# Antibody recognition of a Clostridium FCD domain-containing protein

The target is an FCD domain-containing protein from Clostridium.

Target sequence: MNLYEMTKNEVLEMEYNKLNKQMQEIWNQQLKNPNGWTKTKFERVIAEHKVAIMDAIWTGKIIDDKVLNDYSDIQERFKKEIGENKNIKYKF

Starting antibody Fv, numbered sequentially along each chain: VH: EVKLEESGGGLVQPGGSLKLSCAASGFTYKFGIMSWVRQTPDKRLELVAATDDYIDKDYYPDSVKGRFTISRDRAKNTLYLQMSSLKSEDTAMYYCTRDYRYLPYSLYYWGQGTLVTVSA VL: DIVMTQSQKFMSTSVGDRVTVTCKASQNVDDYLAWYQQKPGQSPKGLIYSASNRASGVPDRFIGSGSGTDFTLTISNVQSGDLAEYFCQQDFYYPLTFGAGTKLELK

In silico complex, binder last:
Amino acid sequence: MNLYEMTKNEVLEMEYNKLNKQMQEIWNQQLKNPNGWTKTKFERVIAEHKVAIMDAIWTGKIIDDKVLNDYSDIQERFKKEIGENKNIKYKF
Amino acid sequence: EVKLEESGGGLVQPGGSLKLSCAASGFTYKFGIMSWVRQTPDKRLELVAATDDYIDKDYYPDSVKGRFTISRDRAKNTLYLQMSSLKSEDTAMYYCTRDYRYLPYSLYYWGQGTLVTVSA
Amino acid sequence: DIVMTQSQKFMSTSVGDRVTVTCKASQNVDDYLAWYQQKPGQSPKGLIYSASNRASGVPDRFIGSGSGTDFTLTISNVQSGDLAEYFCQQDFYYPLTFGAGTKLELK
């Protein structure tokens, strides 16, 4: 499953499941107030997800609304391209 | 093929200013990170500026913050480094770099460098 | 700032040998670690990204490994063209930081 097909929660769960037991405990302890490594890891996972979505939009893919709804800034920044990708699909 | 060509280096006195340019071409992806990395005479490498196209943010280490400014002209595909209040410790080879660090694979590209010498 | 330590500044080797270059991060950088090769008179060239993935065109005798704080670059069957300086770099925390380098030399 491509990252651009996943919701934010799905991506975060996927990354959590890759961690060893010790790191999973740190992740859970810091869920509300992340700091240090955990804060940077959350930010990096989200940045990688957003980049995958933006790259998919730029290459002509249609992104499910449930995925776009996680990131209103992407919706606003790429409103034209999102619309163009849908229009190309429906022009016959 | 990604191609990065730096220019604008030279000899400058302490306290002076210099503007470096990097002509860029051949990118496979529209978005990326462009950076300036310097290599001092002792061969140490230091990032001195980055502009992250993905999150629209510029970044500077404390050693140059307030003195260096990264910018670009997207129409000309050119990256700039404006340097001011130059010090002798700023003497280095300045490299322009491009990377795609958030994609499934990372490609790290370096130009040939432009030499900056800060000397009285 | 994250300090990247390459404890050996020089390593002597012979063609055909196996050498291991080490790199230690002062804090956990996960697998966000790159290796660069710099030959005399040239700019650095990317070898390894994400700790263990070879860049395009890099021979499979270059093997990166590690995660967290301890990383290695292993070069098997050393060739004369591998005699260069090798730098590690973390790209997890800003500012991105580099090791001081390890120069691989012939005995």

All structures here are computer models, and the binding outcomes are predicted from them rather than measured.

## CDR-H2 and CDR-L3

The first step combines heavy-chain Y54W + light-chain Y94D. Heavy-chain Y54 rests against target V51 and M54 and makes a backbone hydrogen bond to target R77, while light-chain Y94 has no lasting contact. The variant is predicted to outperform the starting design in binding, and it becomes the template for further changes.

The tryptophan keeps the tyrosine's contacts and also reaches target D55. The aspartate forms a salt bridge with target R44, although light-chain D30 now lies near the like-charged target E15. Either the broader ring or the new charge pair could account for the gain.

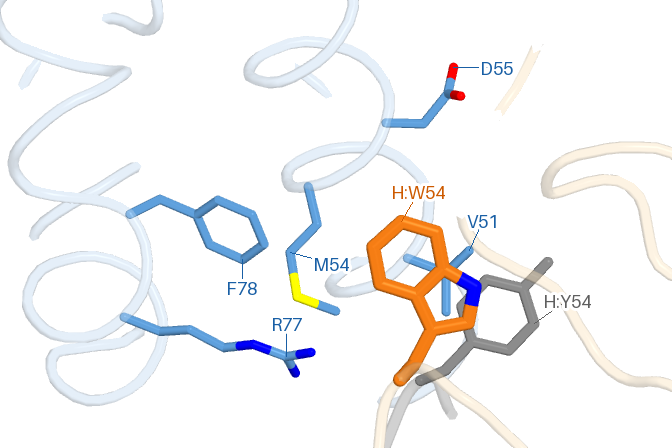
Heavy-chain Y54W near target V51, M54, D55, R77 and F78, with the old side chain in gray, the new one in orange and target residues in blue. Each close-up shows one of several predicted models, with close polar atoms joined by dashes; some don't hold up in repeat predictions, and the text doesn't count them.

## Contacts with target W58 and the W37 to E48 stretch

Heavy-chain K30I + light-chain F92D alters both chains. The lysine lies against target W58. The phenylalanine covers target W37, T40, K41 and R44, with a backbone hydrogen bond to R44. The predicted effect is a far looser hold, and the template stays. No reliable binding arrangement emerges. Aspartate may be a poor substitute for a ring resting on an indole and the carbon stems of basic side chains, but the heavy-chain change could also contribute.

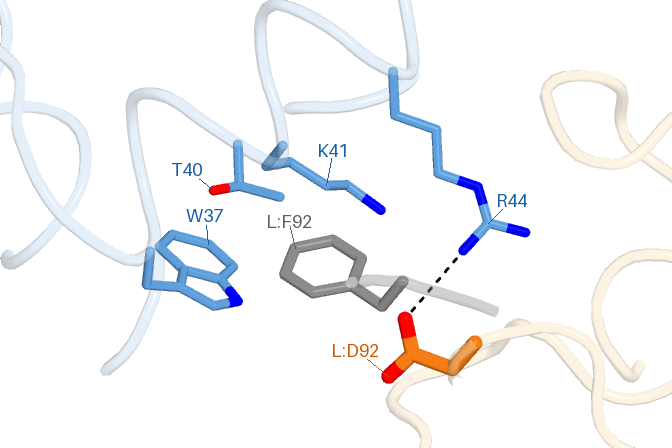
Light-chain F92D with target W37, T40, K41 and R44.

Light-chain Y32Q replaces a tyrosine that lies against target R44 and E48 and hydrogen-bonds to E48. Owing to this change, the complex is predicted to weaken greatly, and the tyrosine is kept. The model cannot place the variant with confidence. Glutamine can form hydrogen bonds too, so the loss probably reflects the ring's shape and reach.

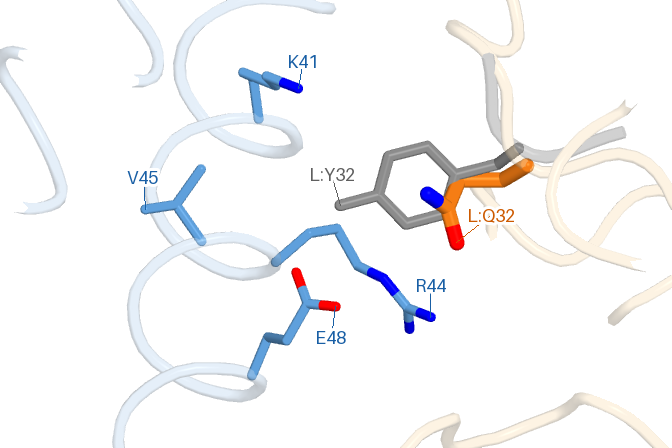
Light-chain Y32Q with target K41, R44, V45 and E48.

Light-chain F92N + Y93W changes the ring covering target W37, T40, K41 and R44 along with its neighbor, which touches target T40. Binding is computed to be much weaker than the template's, and both changes are dropped. With no dependable model of the complex, the cause is uncertain: asparagine may cover too little surface, or tryptophan may crowd the loop.

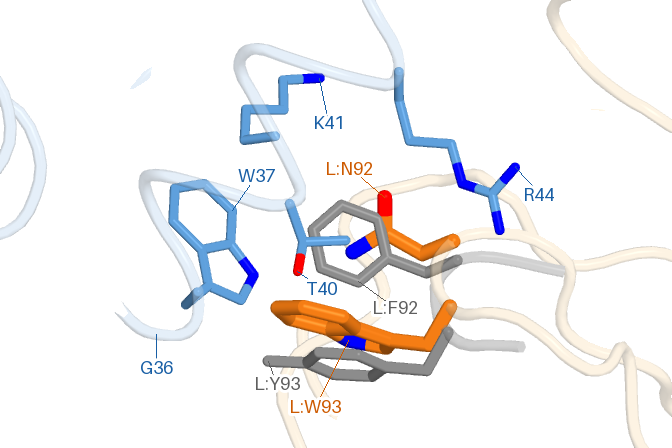
Light-chain F92N + Y93W, overlaid on the template's pose, with target G36, W37, T40, K41 and R44.

## The heavy-chain loops near target R77

Heavy-chain D53R replaces an aspartate that only grazes target R77. The variant's predicted binding surpasses the template's, and it becomes the new template. Heavy-chain R53 makes a backbone hydrogen bond to target R77, a contact also seen with aspartate in the starting design. Charge pairing cannot explain a gain from putting one arginine near another. The longer side chain may help the loop settle, though the contacts do not establish this.

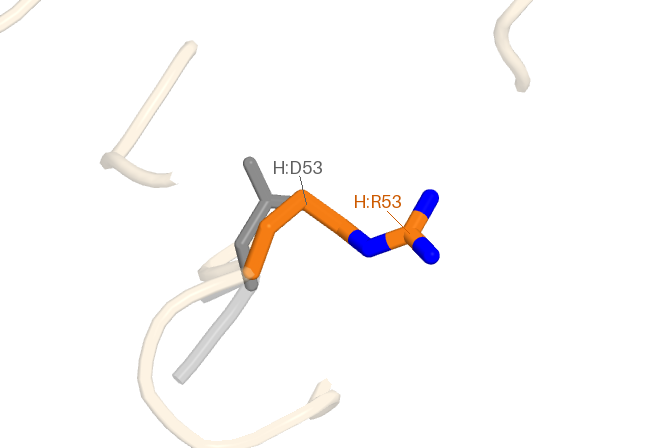
Heavy-chain D53R, with no target residue close enough to be drawn.

In heavy-chain T28S + I55N, the threonine has no persistent contact and the isoleucine just brushes target R77. The modelled hold becomes looser, so the pair is set aside. The serine skims target T59, and the asparagine makes no stable contact.

The effects spread along the heavy chain: F31 gains contact with target M54, R53 with target V51, and Y102 hydrogen-bonds to target D55. Heavy-chain W54, however, loses its packing against target V51 and D55. That loss may outweigh the additions.

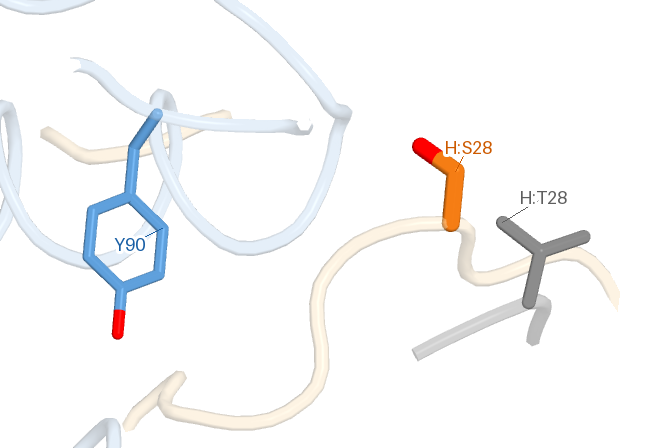
Heavy-chain T28S with target Y90.

## The light chain around target W37

The next step is light-chain N28W + F92Y + Y93S. The asparagine lies against target W37 and hydrogen-bonds to it through both backbone and side chain. The phenylalanine spans target W37, T40, K41 and R44, and the tyrosine touches target T40. With these changes the complex is predicted to weaken sharply, and none is retained. The variant finds no convincing placement. Position 92 remains aromatic, but that alone is not enough when its neighbors change, and no single substitution can be blamed.

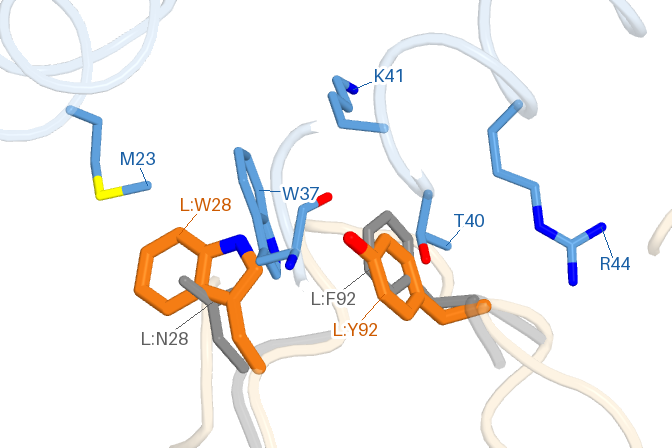
Light-chain F92Y + N28W, superimposed on the template's pose, with target M23, W37, T40, K41 and R44.

## Charged residues in the CDR3 loops

Heavy-chain R101Y replaces an arginine that lies against target D55 and forms a salt bridge with it. Predicted binding is far weaker than that of the template, which keeps its arginine. The complex can no longer be modelled confidently. Tyrosine offers bulk and a hydrogen-bond donor but no positive charge, suggesting that the ion pair matters.

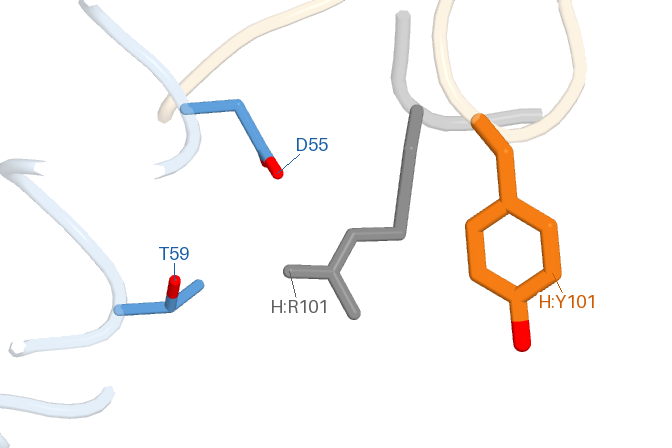
Heavy-chain R101Y, placed on the template's pose, with target D55 and T59.

Light-chain D91S alters a residue that meets target R44 through a backbone hydrogen bond. The variant's computed binding roughly parallels the template's, and the change is not adopted. Serine makes only glancing contact with target R44. The aspartate was not forming a salt bridge, which may explain why its charge is dispensable.

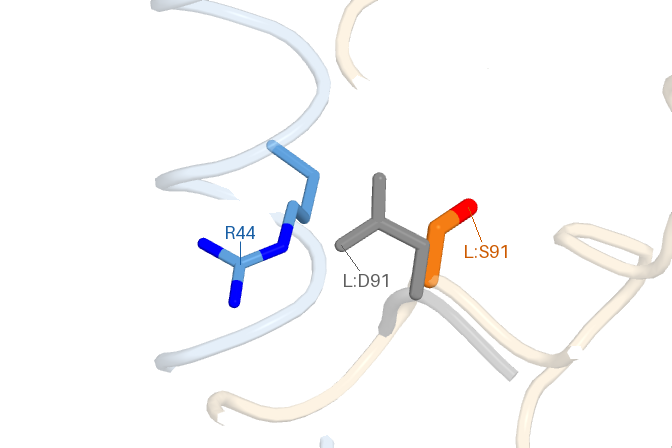
Light-chain D91S with target R44.

Heavy-chain R101N returns to the arginine paired with target D55. The expected effect is a much looser hold, and the template stands. Again the model settles on no trustworthy arrangement. Both a large aromatic residue and a small amide fall short here, consistent with a need for arginine's charge and reach.

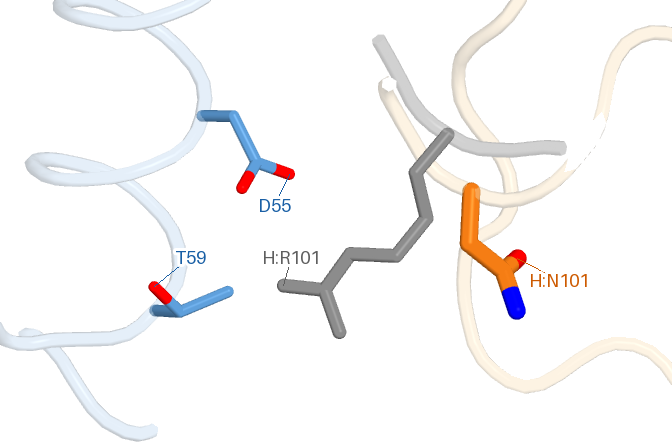
Heavy-chain R101N, overlaid on the template's pose, with target D55 and T59.

## Interface positions and nearby loop residues

Heavy-chain T28F + heavy-chain M34Y + light-chain F92Q changes two residues without regular target contact, plus the ring on target W37, T40, K41 and R44. Together they are predicted to weaken the complex severely, and they are discarded. The variant's position on the target is unresolved. Loss of the light-chain ring is a plausible cause, but the bulkier heavy-chain residues might also distort CDR-H1.

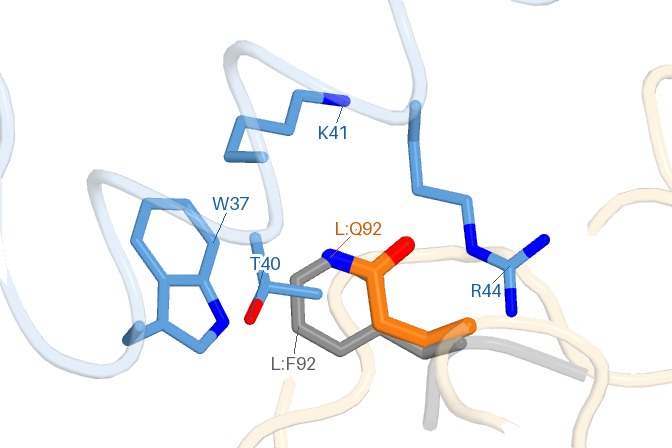
Light-chain F92Q, set on the template's pose, with target W37, T40, K41 and R44.

Another step joins heavy-chain D56N + heavy-chain Y102L + light-chain D30A. The heavy-chain aspartate forms a salt bridge with target R77, and the tyrosine has no consistent contact. The light-chain aspartate touches target W37 and K41 and pairs with the charge of K41. Modelled binding is much weaker than the template's, so these changes go no further. No credible complex emerges. Neutralizing acidic partners of the target's basic residues is a likely cost, although the individual effects cannot be separated.

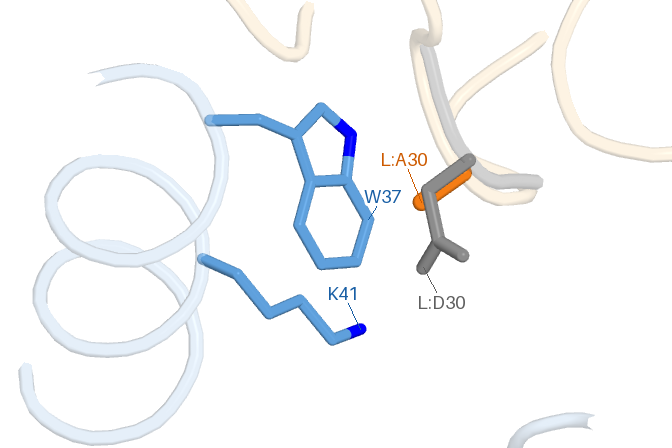
Light-chain D30A, superimposed on the template's pose, with target W37 and K41.

## The aromatic contacts

Light-chain Y32N replaces the ring lying against target R44 and E48. The variant is predicted to underperform the template by a wide margin, and tyrosine stays. As with glutamine, there is no reliable placement. Neither amide offers a broad, flat face, which supports the inference that packing is what this position supplies.

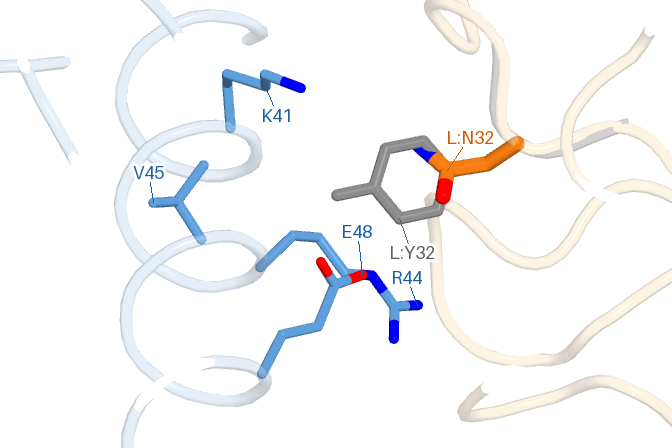
Light-chain Y32N with target K41, R44, V45 and E48.

Heavy-chain F31D exchanges a ring nestled against target W58 and F78 for a carboxylate. The computed hold is looser, and the template is unchanged. The aspartate does find partners, hydrogen-bonding to target W58 and forming a salt bridge with target R77. These apparently fail to repay the lost aromatic packing, perhaps because a charged group must shed water to make them.

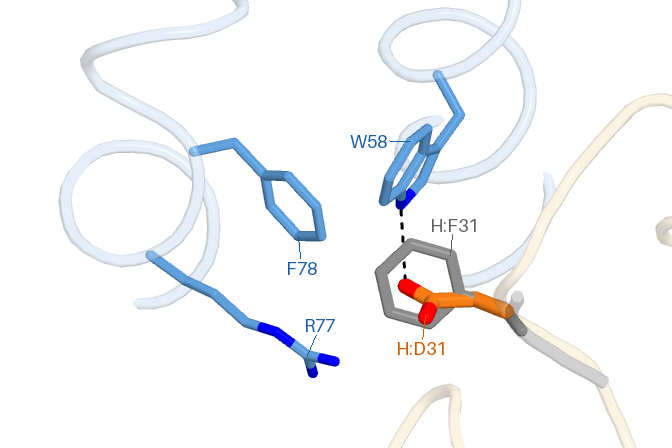
Heavy-chain F31D with target W58, R77 and F78.

Heavy-chain W54Y restores the starting residue in place of a tryptophan that touches target V51, M54 and D55 and makes a backbone hydrogen bond to target R77. Owing to this reversal, the complex is predicted to weaken, so tryptophan is retained. Tyrosine keeps all those contacts and even adds a hydrogen bond to target D55. The contacts alone therefore do not explain the result, though the indole may bury more nonpolar surface. This suggests that heavy-chain Y54W contributes to the gain in the first step.

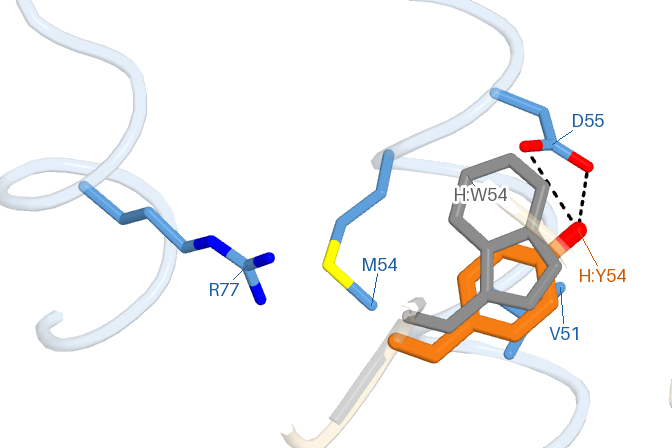
Heavy-chain W54Y with target V51, M54, D55 and R77.

Light-chain F92L changes only the ring that spans target W37, T40, K41 and R44 and whose residue makes a backbone hydrogen bond to R44. Predicted binding is far weaker than the template's, and phenylalanine remains.

Leucine still touches target T40 and R44 but loses W37, K41 and the hydrogen bond. Light-chain N28 also loses its backbone bond to target W37, and light-chain Y32 trades packing on target E48 for packing and a hydrogen bond with target K41. A nonpolar side chain thus seems insufficient: the ring appears to fill this site and keep its neighbors in register.

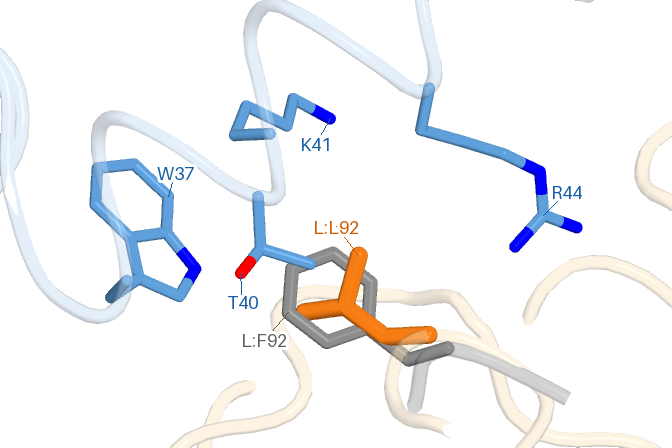
Light-chain F92L with target W37, T40, K41 and R44.

## Across the heavy-chain loops

Heavy-chain I33A + R53E + D99S alters all three heavy-chain CDRs. The isoleucine and aspartate have no sustained target contact, while the arginine makes a backbone hydrogen bond to target R77. The variant is predicted to outperform the template and takes its place.

Glutamate preserves the backbone bond, and the alanine and serine remain out of steady contact, but the antibody shifts on the target. Heavy-chain F31 gains packing against target M54 and D55, and heavy-chain P104 against target E48. Heavy-chain W54 gives up its contact with target D55 and its backbone bond to target R77. The smaller side chains may let the loops reseat, although no one change can be credited.

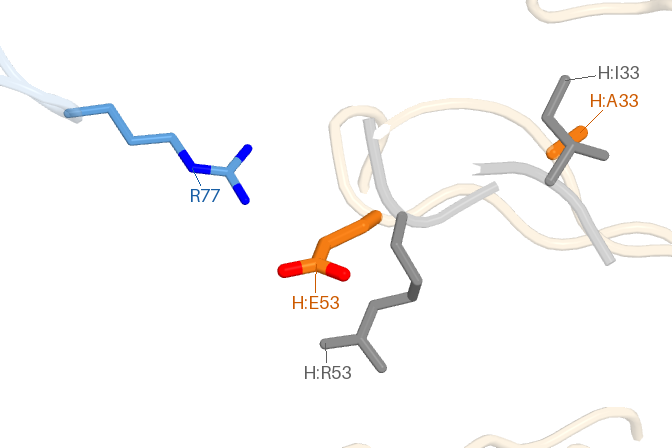
Heavy-chain R53E + I33A with target R77.

## The assembled interface

This variant is the best design overall, with a confidently modelled interface and predicted binding far stronger than at the start. It carries heavy-chain I33A + D53E + Y54W + D99S and light-chain Y94D.

Final sequence: VH: EVKLEESGGGLVQPGGSLKLSCAASGFTYKFGAMSWVRQTPDKRLELVAATDEWIDKDYYPDSVKGRFTISRDRAKNTLYLQMSSLKSEDTAMYYCTRSYRYLPYSLYYWGQGTLVTVSA VL: DIVMTQSQKFMSTSVGDRVTVTCKASQNVDDYLAWYQQKPGQSPKGLIYSASNRASGVPDRFIGSGSGTDFTLTISNVQSGDLAEYFCQQDFYDPLTFGAGTKLELK

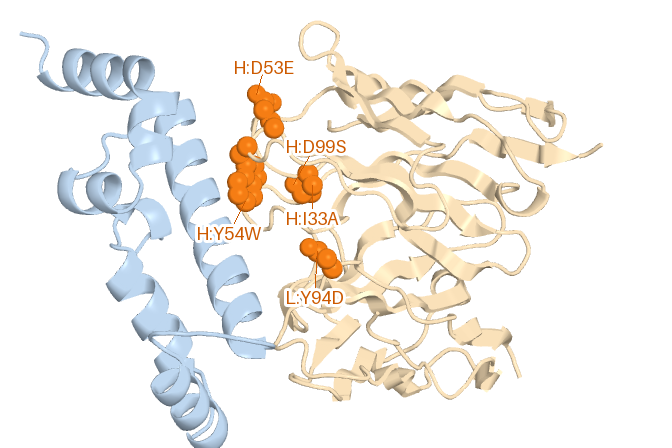
The whole final complex, with the target in pale blue, the binder in pale orange and the side chains that differ from the start as orange spheres.

The predictions favor aromatic rings laid against the target's helices. On the light chain, these are F92 over target W37, T40, K41 and R44, and Y32 against target R44 and E48. On the heavy chain, they are F31 against target W58 and F78, and tryptophan rather than tyrosine at position 54, beside target M54.

The models also favor complementary charges, most clearly heavy-chain R101 opposite target D55. Light-chain D30 and D94 pair with target K41 and R44, and light-chain N28 hydrogen-bonds to target W37, though none is tested alone. There is more freedom where contact runs through the backbone: light-chain position 91 tolerates serine, and improved designs carry either charge at heavy-chain position 53.

The changes to avoid, by these predictions, are neutral replacements for heavy-chain R101 and smaller side chains in place of these rings, even when the substitute is nonpolar or brings a new hydrogen bond or salt bridge.